# Nanobody variants against a tetratricopeptide repeat protein

The site on this tetratricopeptide repeat-containing protein from Micrococcaceae poses a mixed chemical problem. Its helices expose aliphatic side chains and a tyrosine among glutamines and acidic residues, so a binder must cover nonpolar surface while leaving polar groups with partners or water.

Target sequence: MGLKDWPSAGFPGTALNPQTLLPEVVDEDKCEQALELSADPADHIFVLLARGLTAEAAEMAADARLTDPESVRLQVLDAEVLRATKHFDRAERLLKALLPEVAGTSVEAWIYQQLGKVYFSSGRYGPAAKSFSTALQQRVAAGADASAIYSSTVSLQRALDLAEST

Starting nanobody (VHH): ELQLVESGGGLVQAGGSLTVSCAASGFAFNIWYTGWSRQAPGKERELVAGILIGDIILYADTVKGRFTISRDNAKNTLYLQMNSLKPEDTAMYYCARSESIKVLVTGEYDYWGQGTQVTVSG

Predicted complex (target, then binder):
């Protein structure tokens, strides 16, 4: 799969690597232009994580959490820091604790997508495929935007491929 | 050459049931997606139900719990059982197949049928 076919990762200039299922900055100018226009610290934390700057992202997330401790988006970014630092059990528990709070909303599918990434990073490809399938089923049912559906589709295919090979 | 022929459409009263089917002739070896889409007058075509590789079943929220998609591989036939039909289910129903992982976002299927009309009177 060539770079032009990579799913969007949800922020301008970022895409999902179809091998690692992790966001990467693929258009520096577009990403920086969008960051200059953003007042949301979650966007900056997301881009730091996409650049692999996990320690800096963790520091910014801790600061942002003091201002907005109930933000679901910030809690998902906390789980991504935990995943990136290989605290997979904690990342899983945090994301699962969010599910009741967001049930029946488009955020629920997003939580399942993030859970899939945690399972995938820990080498648990069966559980990852199940989580990605749940996200995809919900997104298709709800008529979600094309980029979200494609991201779940690519993630599911990758997890299924690795589940069969292991 | 793969051809898709839908059948089983017709007029049905609200609350009623109908099964439409799609017979495929010819053969496509690399089917990532097979499913049903519908188009009501003046509206864009929308996904109704689909089957992905790995037997993952997808439904639009508007039909979930009322419609059941199934496939008979021996007969090379796709089915859509529609229960509790509503006037808003009135549409031309198309069966479609694709080998492309992008099909759910592009709506560009490799193969389409001619469609079968379902009309729900209320």

All structures and outcomes here are computed predictions, plausible but not verified by measurement. Numbering is sequential along each chain and follows no antibody scheme. Each candidate is built on and compared with the baseline, the best design so far.

## 1. Ile57→Leu + Glu99→Lys

In the binder, Ile57 of CDR2 makes a backbone hydrogen bond to target Gln137, while Glu99 of CDR3 has no lasting contact. With both replacements in place, the binder is predicted to outperform the starting design, and it becomes the baseline.

Leu57 keeps the hydrogen bond and Lys99 finds no steady partner. The contacts do not explain the gain, and neither replacement can be credited alone.

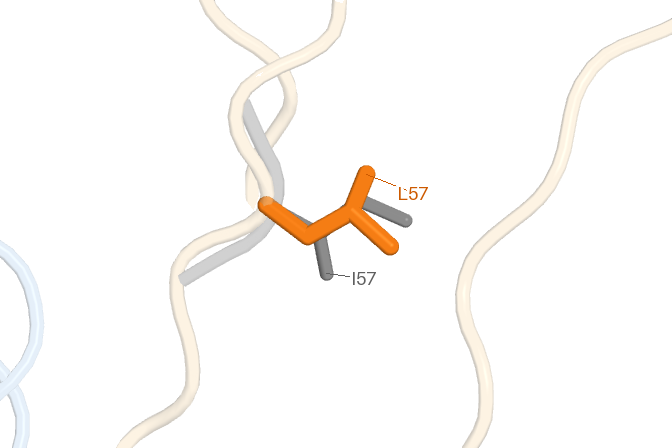
Close-up of Ile57→Leu, with the old side chain gray and the new one orange; target residues, otherwise blue, are too distant to be drawn. Here and below, any dashes link polar atoms that lie close in one sampled model; only those that persist from model to model count as bonds in the text.

## 2. Trp32→Asp + Ile53→His

Binder Trp32, in CDR1, rests against target Thr153 and hydrogen-bonds to Gln157. Binder Ile53, in CDR2, only grazes target Gln157 and Leu160. The predicted verdict on binding: greatly worsened.

The model cannot place this candidate reliably. Trading a broad indole for a small carboxylate plausibly removes important packing, though the histidine may also contribute.

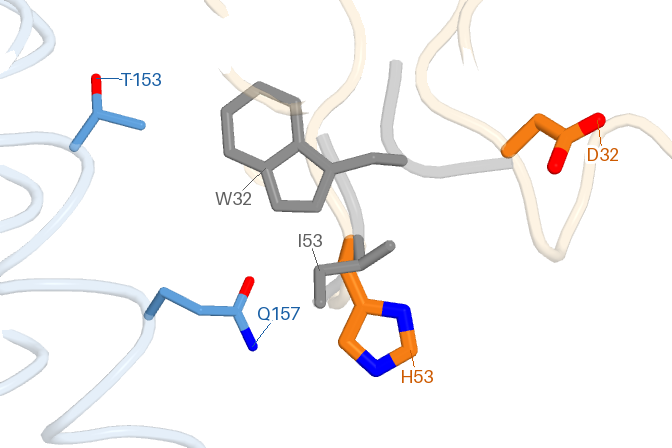
Trp32→Asp + Ile53→His laid onto the baseline pose, with target Thr153 and Gln157.

## 3. Leu57→Ile + Ile101→Thr

Binder Leu57 bonds through its backbone to target Gln137, and Ile101 in CDR3 lies against target Thr153 and Gln157. For this variant, binding probably deteriorates sharply.

No dependable binding geometry emerges. Isoleucine at binder position 57 is compatible with the starting interface, so suspicion falls on Thr101, which puts a hydroxyl where hydrocarbon met the helix. The pair does not isolate that effect.

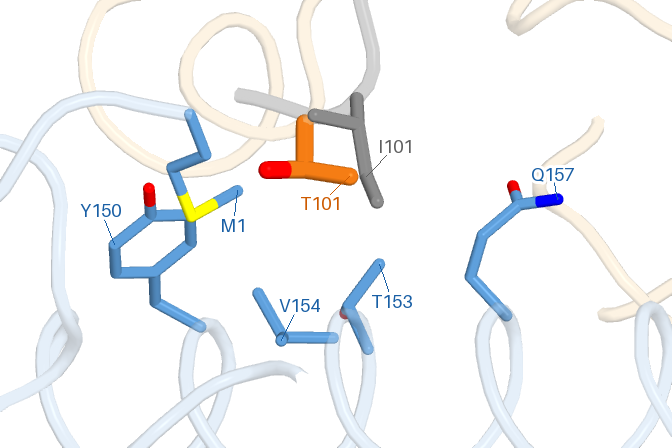
Ile101→Thr, with target Met1, Tyr150, Thr153, Val154 and Gln157.

## 4. Val105→Trp

Val105, in the binder's CDR3, sits against target Ala146 and Tyr150. Outcome for Val105→Trp: binder likely much looser than the baseline.

The modelled complex becomes uncertain. Valine appears to fit close against the helix, where a much larger indole probably lacks room despite being hydrophobic.

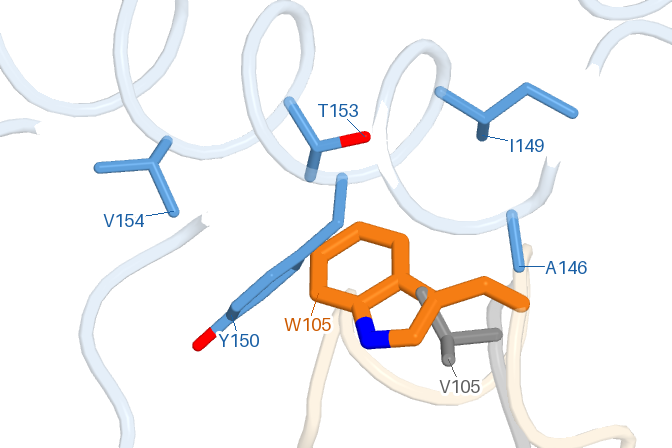
Val105→Trp laid onto the baseline pose, with target Ala146, Ile149, Tyr150, Thr153 and Val154.

## 5. Leu58→Ile

Binder Leu58, in CDR2, covers target Gln137 and Val140. The replacement likely makes the binder neither tighter nor looser, and the baseline keeps leucine.

Ile58 meets the same target residues, suggesting that a change in branching is tolerated when size and nonpolar character are preserved.

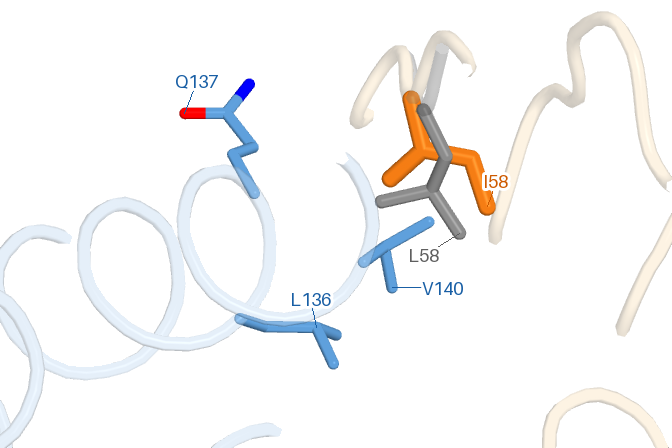
Leu58→Ile, with target Leu136, Gln137 and Val140.

## 6. Ile53→Arg

Binder Ile53 makes only glancing contact with target Gln157 and Leu160. With arginine in its place, the binder is predicted to outperform the baseline, and the replacement is carried forward alongside Leu57 and Lys99.

Arg53 lies along target Leu160 and forms salt bridges with Asp161 and Glu164. It probably suits this patch because its methylenes cover the leucine while its charged tip reaches the acids. Elsewhere, binder Trp32 gains contact with target Leu156, and binder Leu104 with target Leu136.

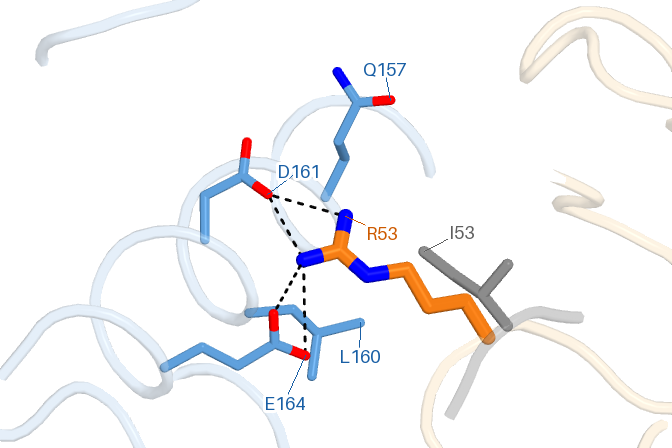
Ile53→Arg, with target Gln157, Leu160, Asp161 and Glu164.

## 7. Ile56→His + Ile101→Ser

Binder Ile56, in CDR2, nestles against target Ser133, Gln137 and Leu156, while binder Ile101 now meets target Tyr150 and Gln157. The computed binding verdict for the pair: much worse.

No trustworthy pose is found. Both replacements put polar groups where aliphatic side chains touched the target, so lost nonpolar packing in either loop could be responsible.

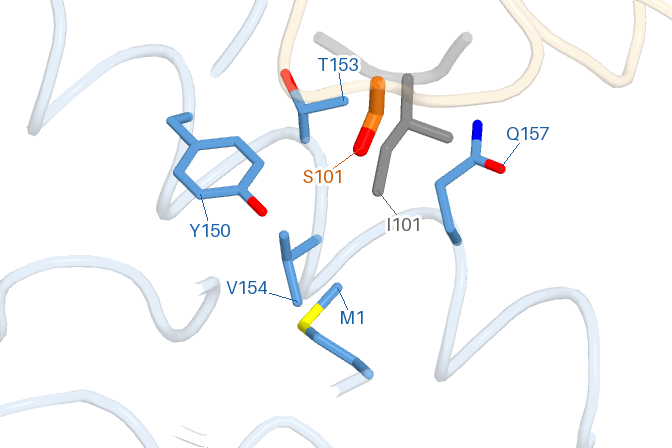
Ile101→Ser, with target Met1, Tyr150, Thr153, Val154 and Gln157.

## 8. Ile56→Leu + Leu58→Trp

These CDR2 residues both touch target Gln137, with Ile56 also reaching target Ser133 and Leu156, and Leu58 target Val140. For this variant, binding probably deteriorates severely.

The model settles on no convincing arrangement. Crowding by tryptophan is a reasonable explanation, although altered branching at position 56 may matter too.

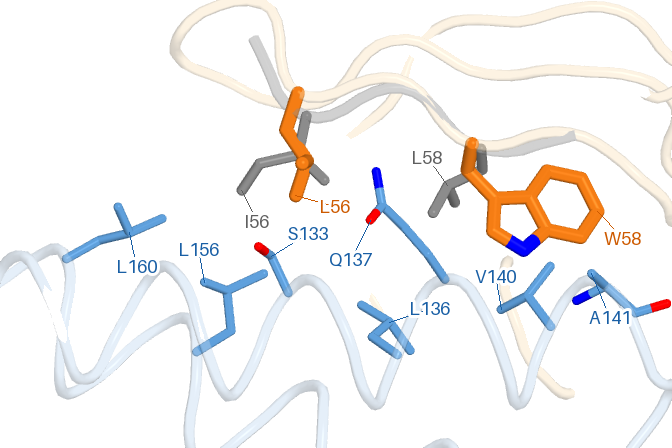
Ile56→Leu + Leu58→Trp laid onto the baseline pose, with target residues including Ser133, Gln137, Val140 and Leu156.

## 9. Leu58→Ser + Ile101→Phe

Binder Leu58 contacts target Gln137 and Val140, and binder Ile101 contacts target Tyr150 and Gln157. Outcome for the pair: binder likely far looser than the baseline.

Its placement is too uncertain to assign contacts. Serine may leave target Val140 uncovered, while the rigid phenyl ring may fit poorly against the helix; the two effects cannot be separated.

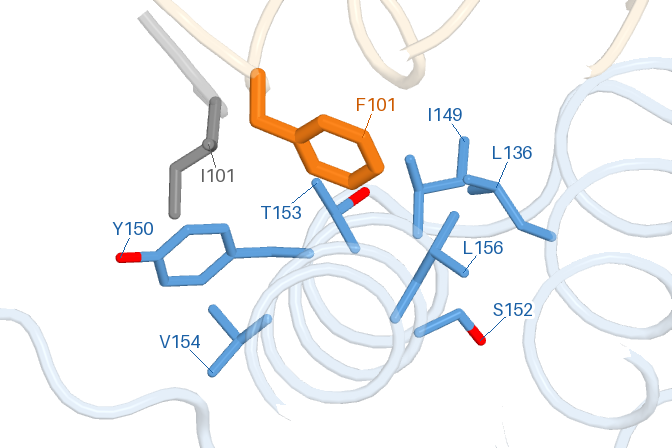
Ile101→Phe laid onto the baseline pose, with target residues including Ile149, Tyr150, Thr153 and Val154.

## 10. Trp32→Thr

In the current baseline, binder Trp32 spans target Thr153, Leu156 and Gln157. Threonine here likely makes a looser binder, so tryptophan stays.

Thr32 holds no persistent contact, although binder Leu58 picks up target Leu136. The short side chain presumably cannot bridge neighbouring helical turns as the indole does.

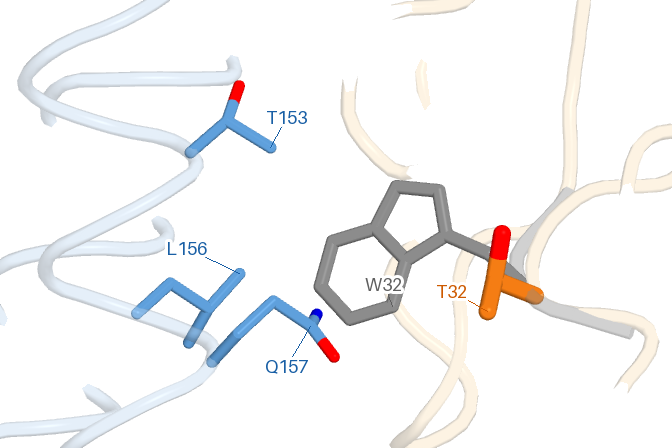
Trp32→Thr, with target Thr153, Leu156 and Gln157.

## 11. Arg53→Pro + Leu58→Ile

Binder Arg53 covers target Leu160 and pairs with Asp161 and Glu164, while binder Leu58 rests on target Gln137 and Val140. With these replacements, the binder is expected to underperform the baseline by a wide margin.

No reliable complex results. Because Leu58→Ile alone is about neutral in candidate 5, proline is the likelier cause. It cannot form salt bridges and may distort the CDR2 backbone.

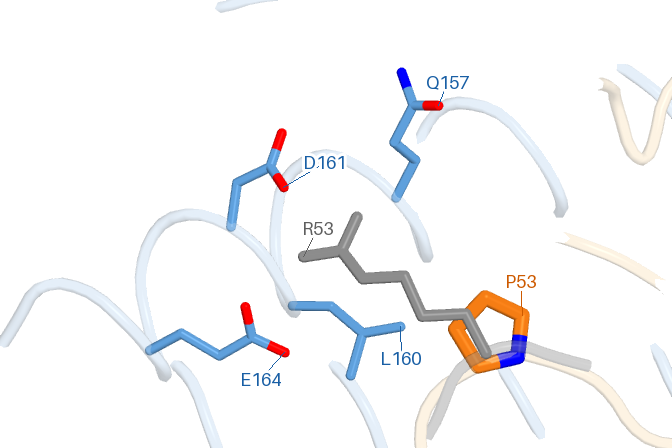
Arg53→Pro laid onto the baseline pose, with target Gln157, Leu160, Asp161 and Glu164.

## 12. Leu57→Val + Leu58→Lys

Binder Leu57 supplies the backbone hydrogen bond to target Gln137, and its neighbour Leu58 leans on target Gln137 and Val140. The predicted verdict on binding: greatly worsened.

The binder's position is unresolved. Placing lysine's charge against target Val140 could carry a desolvation cost, though a contribution from the new valine cannot be excluded.

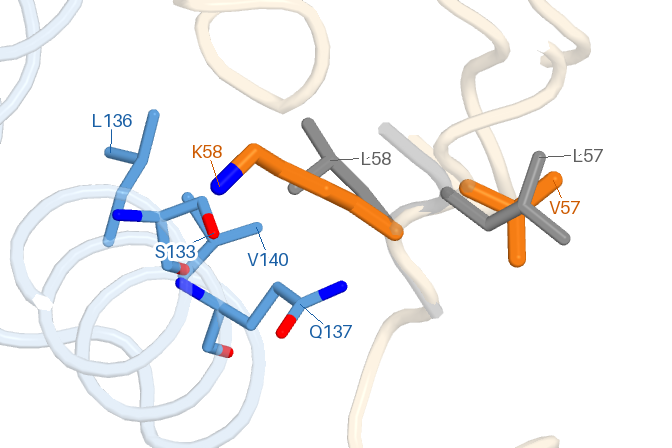
Leu57→Val + Leu58→Lys laid onto the baseline pose, with target Ser133, Leu136, Gln137 and Val140.

## 13. Leu58→His

Binder Leu58, against target Gln137 and Val140, is now replaced alone. For the histidine variant, binding probably deteriorates sharply.

The model offers no credible pose. Since isoleucine is tolerated here, the flat, polar imidazole seems a poor match for a spot suited to aliphatic side chains.

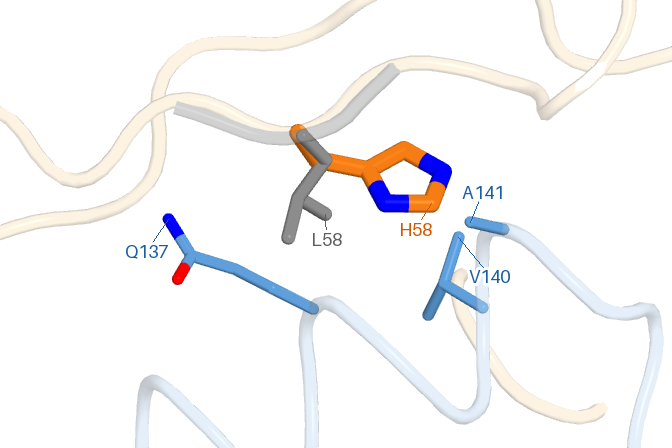
Leu58→His laid onto the baseline pose, with target Gln137, Val140 and Ala141.

## 14. Arg53→Gln + Leu57→Gln

Binder Arg53 engages target Leu160, Asp161 and Glu164, and binder Leu57 hydrogen-bonds to target Gln137. Outcome for the two glutamines: binder likely looser than the baseline, which stands.

Gln57 preserves the backbone bond, but Gln53 only brushes arginine's former partners. Lost charge and reach at position 53 are the likely explanation, although that replacement is not tested alone.

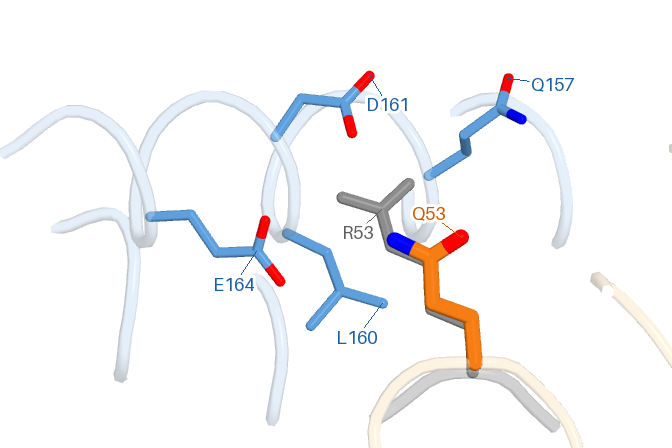
Arg53→Gln, with target Gln157, Leu160, Asp161 and Glu164.

## 15. Trp32→Asn + Ile101→Val

Binder Trp32 lies across target Thr153, Leu156 and Gln157, and binder Ile101 meets target Tyr150 and Gln157. Together, the replacements likely make a much looser binder.

Asn32 scarcely reaches target Gln157, and Val101 touches target Thr153 and Gln157 but not Tyr150. Binder Arg53 loses its packing against target Leu160, while binder Leu58 gains target Leu136. Shrinking two side chains that face one helix may loosen the fit along it.

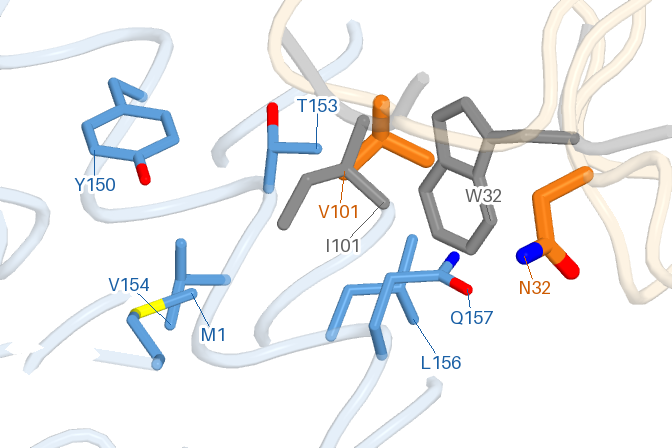
Trp32→Asn + Ile101→Val, with target residues including Tyr150, Thr153, Leu156 and Gln157.

## The best design and what the target wants

Candidate 6 is the best overall. It carries Ile53→Arg + Ile57→Leu + Glu99→Lys, has a confidently modelled interface, and is predicted to bind far better than the start.

Final sequence: ELQLVESGGGLVQAGGSLTVSCAASGFAFNIWYTGWSRQAPGKERELVAGILRGDILLYADTVKGRFTISRDNAKNTLYLQMNSLKPEDTAMYYCARSKSIKVLVTGEYDYWGQGTQVTVSG

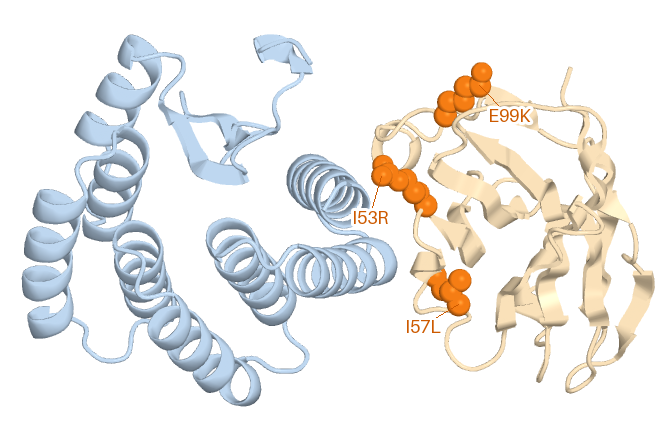
The final complex, with the target pale blue, the binder pale orange and side chains that differ from the start as orange spheres.

The predictions favor a broad aromatic side chain at binder position 32, across target Thr153, Leu156 and Gln157. They also favor a long, positively charged one at binder position 53, covering target Leu160 and pairing with Asp161 and Glu164. Binder position 58 suits leucine or isoleucine against target Gln137 and Val140, while binder position 57 contacts the target through its backbone.

Isoleucine remains the preferred choice at binder positions 56 and 101, though both are varied only in paired replacements. Compact valine suits binder position 105, beside target Ala146 and Ile149. Binder Lys102 pairs with target Asp5 and rests on Tyr150, and binder Leu104 covers target Leu136, but neither position is varied.

The predictions argue against shrinking binder Trp32, giving up the charge or introducing proline at 53, and placing tryptophan at 105. Polar, charged or bulky residues at 58 also look unfavorable, with histidine the only case isolated. Overall, they favor closely sized nonpolar side chains against the helices, with positive charge where it can reach the target's acids.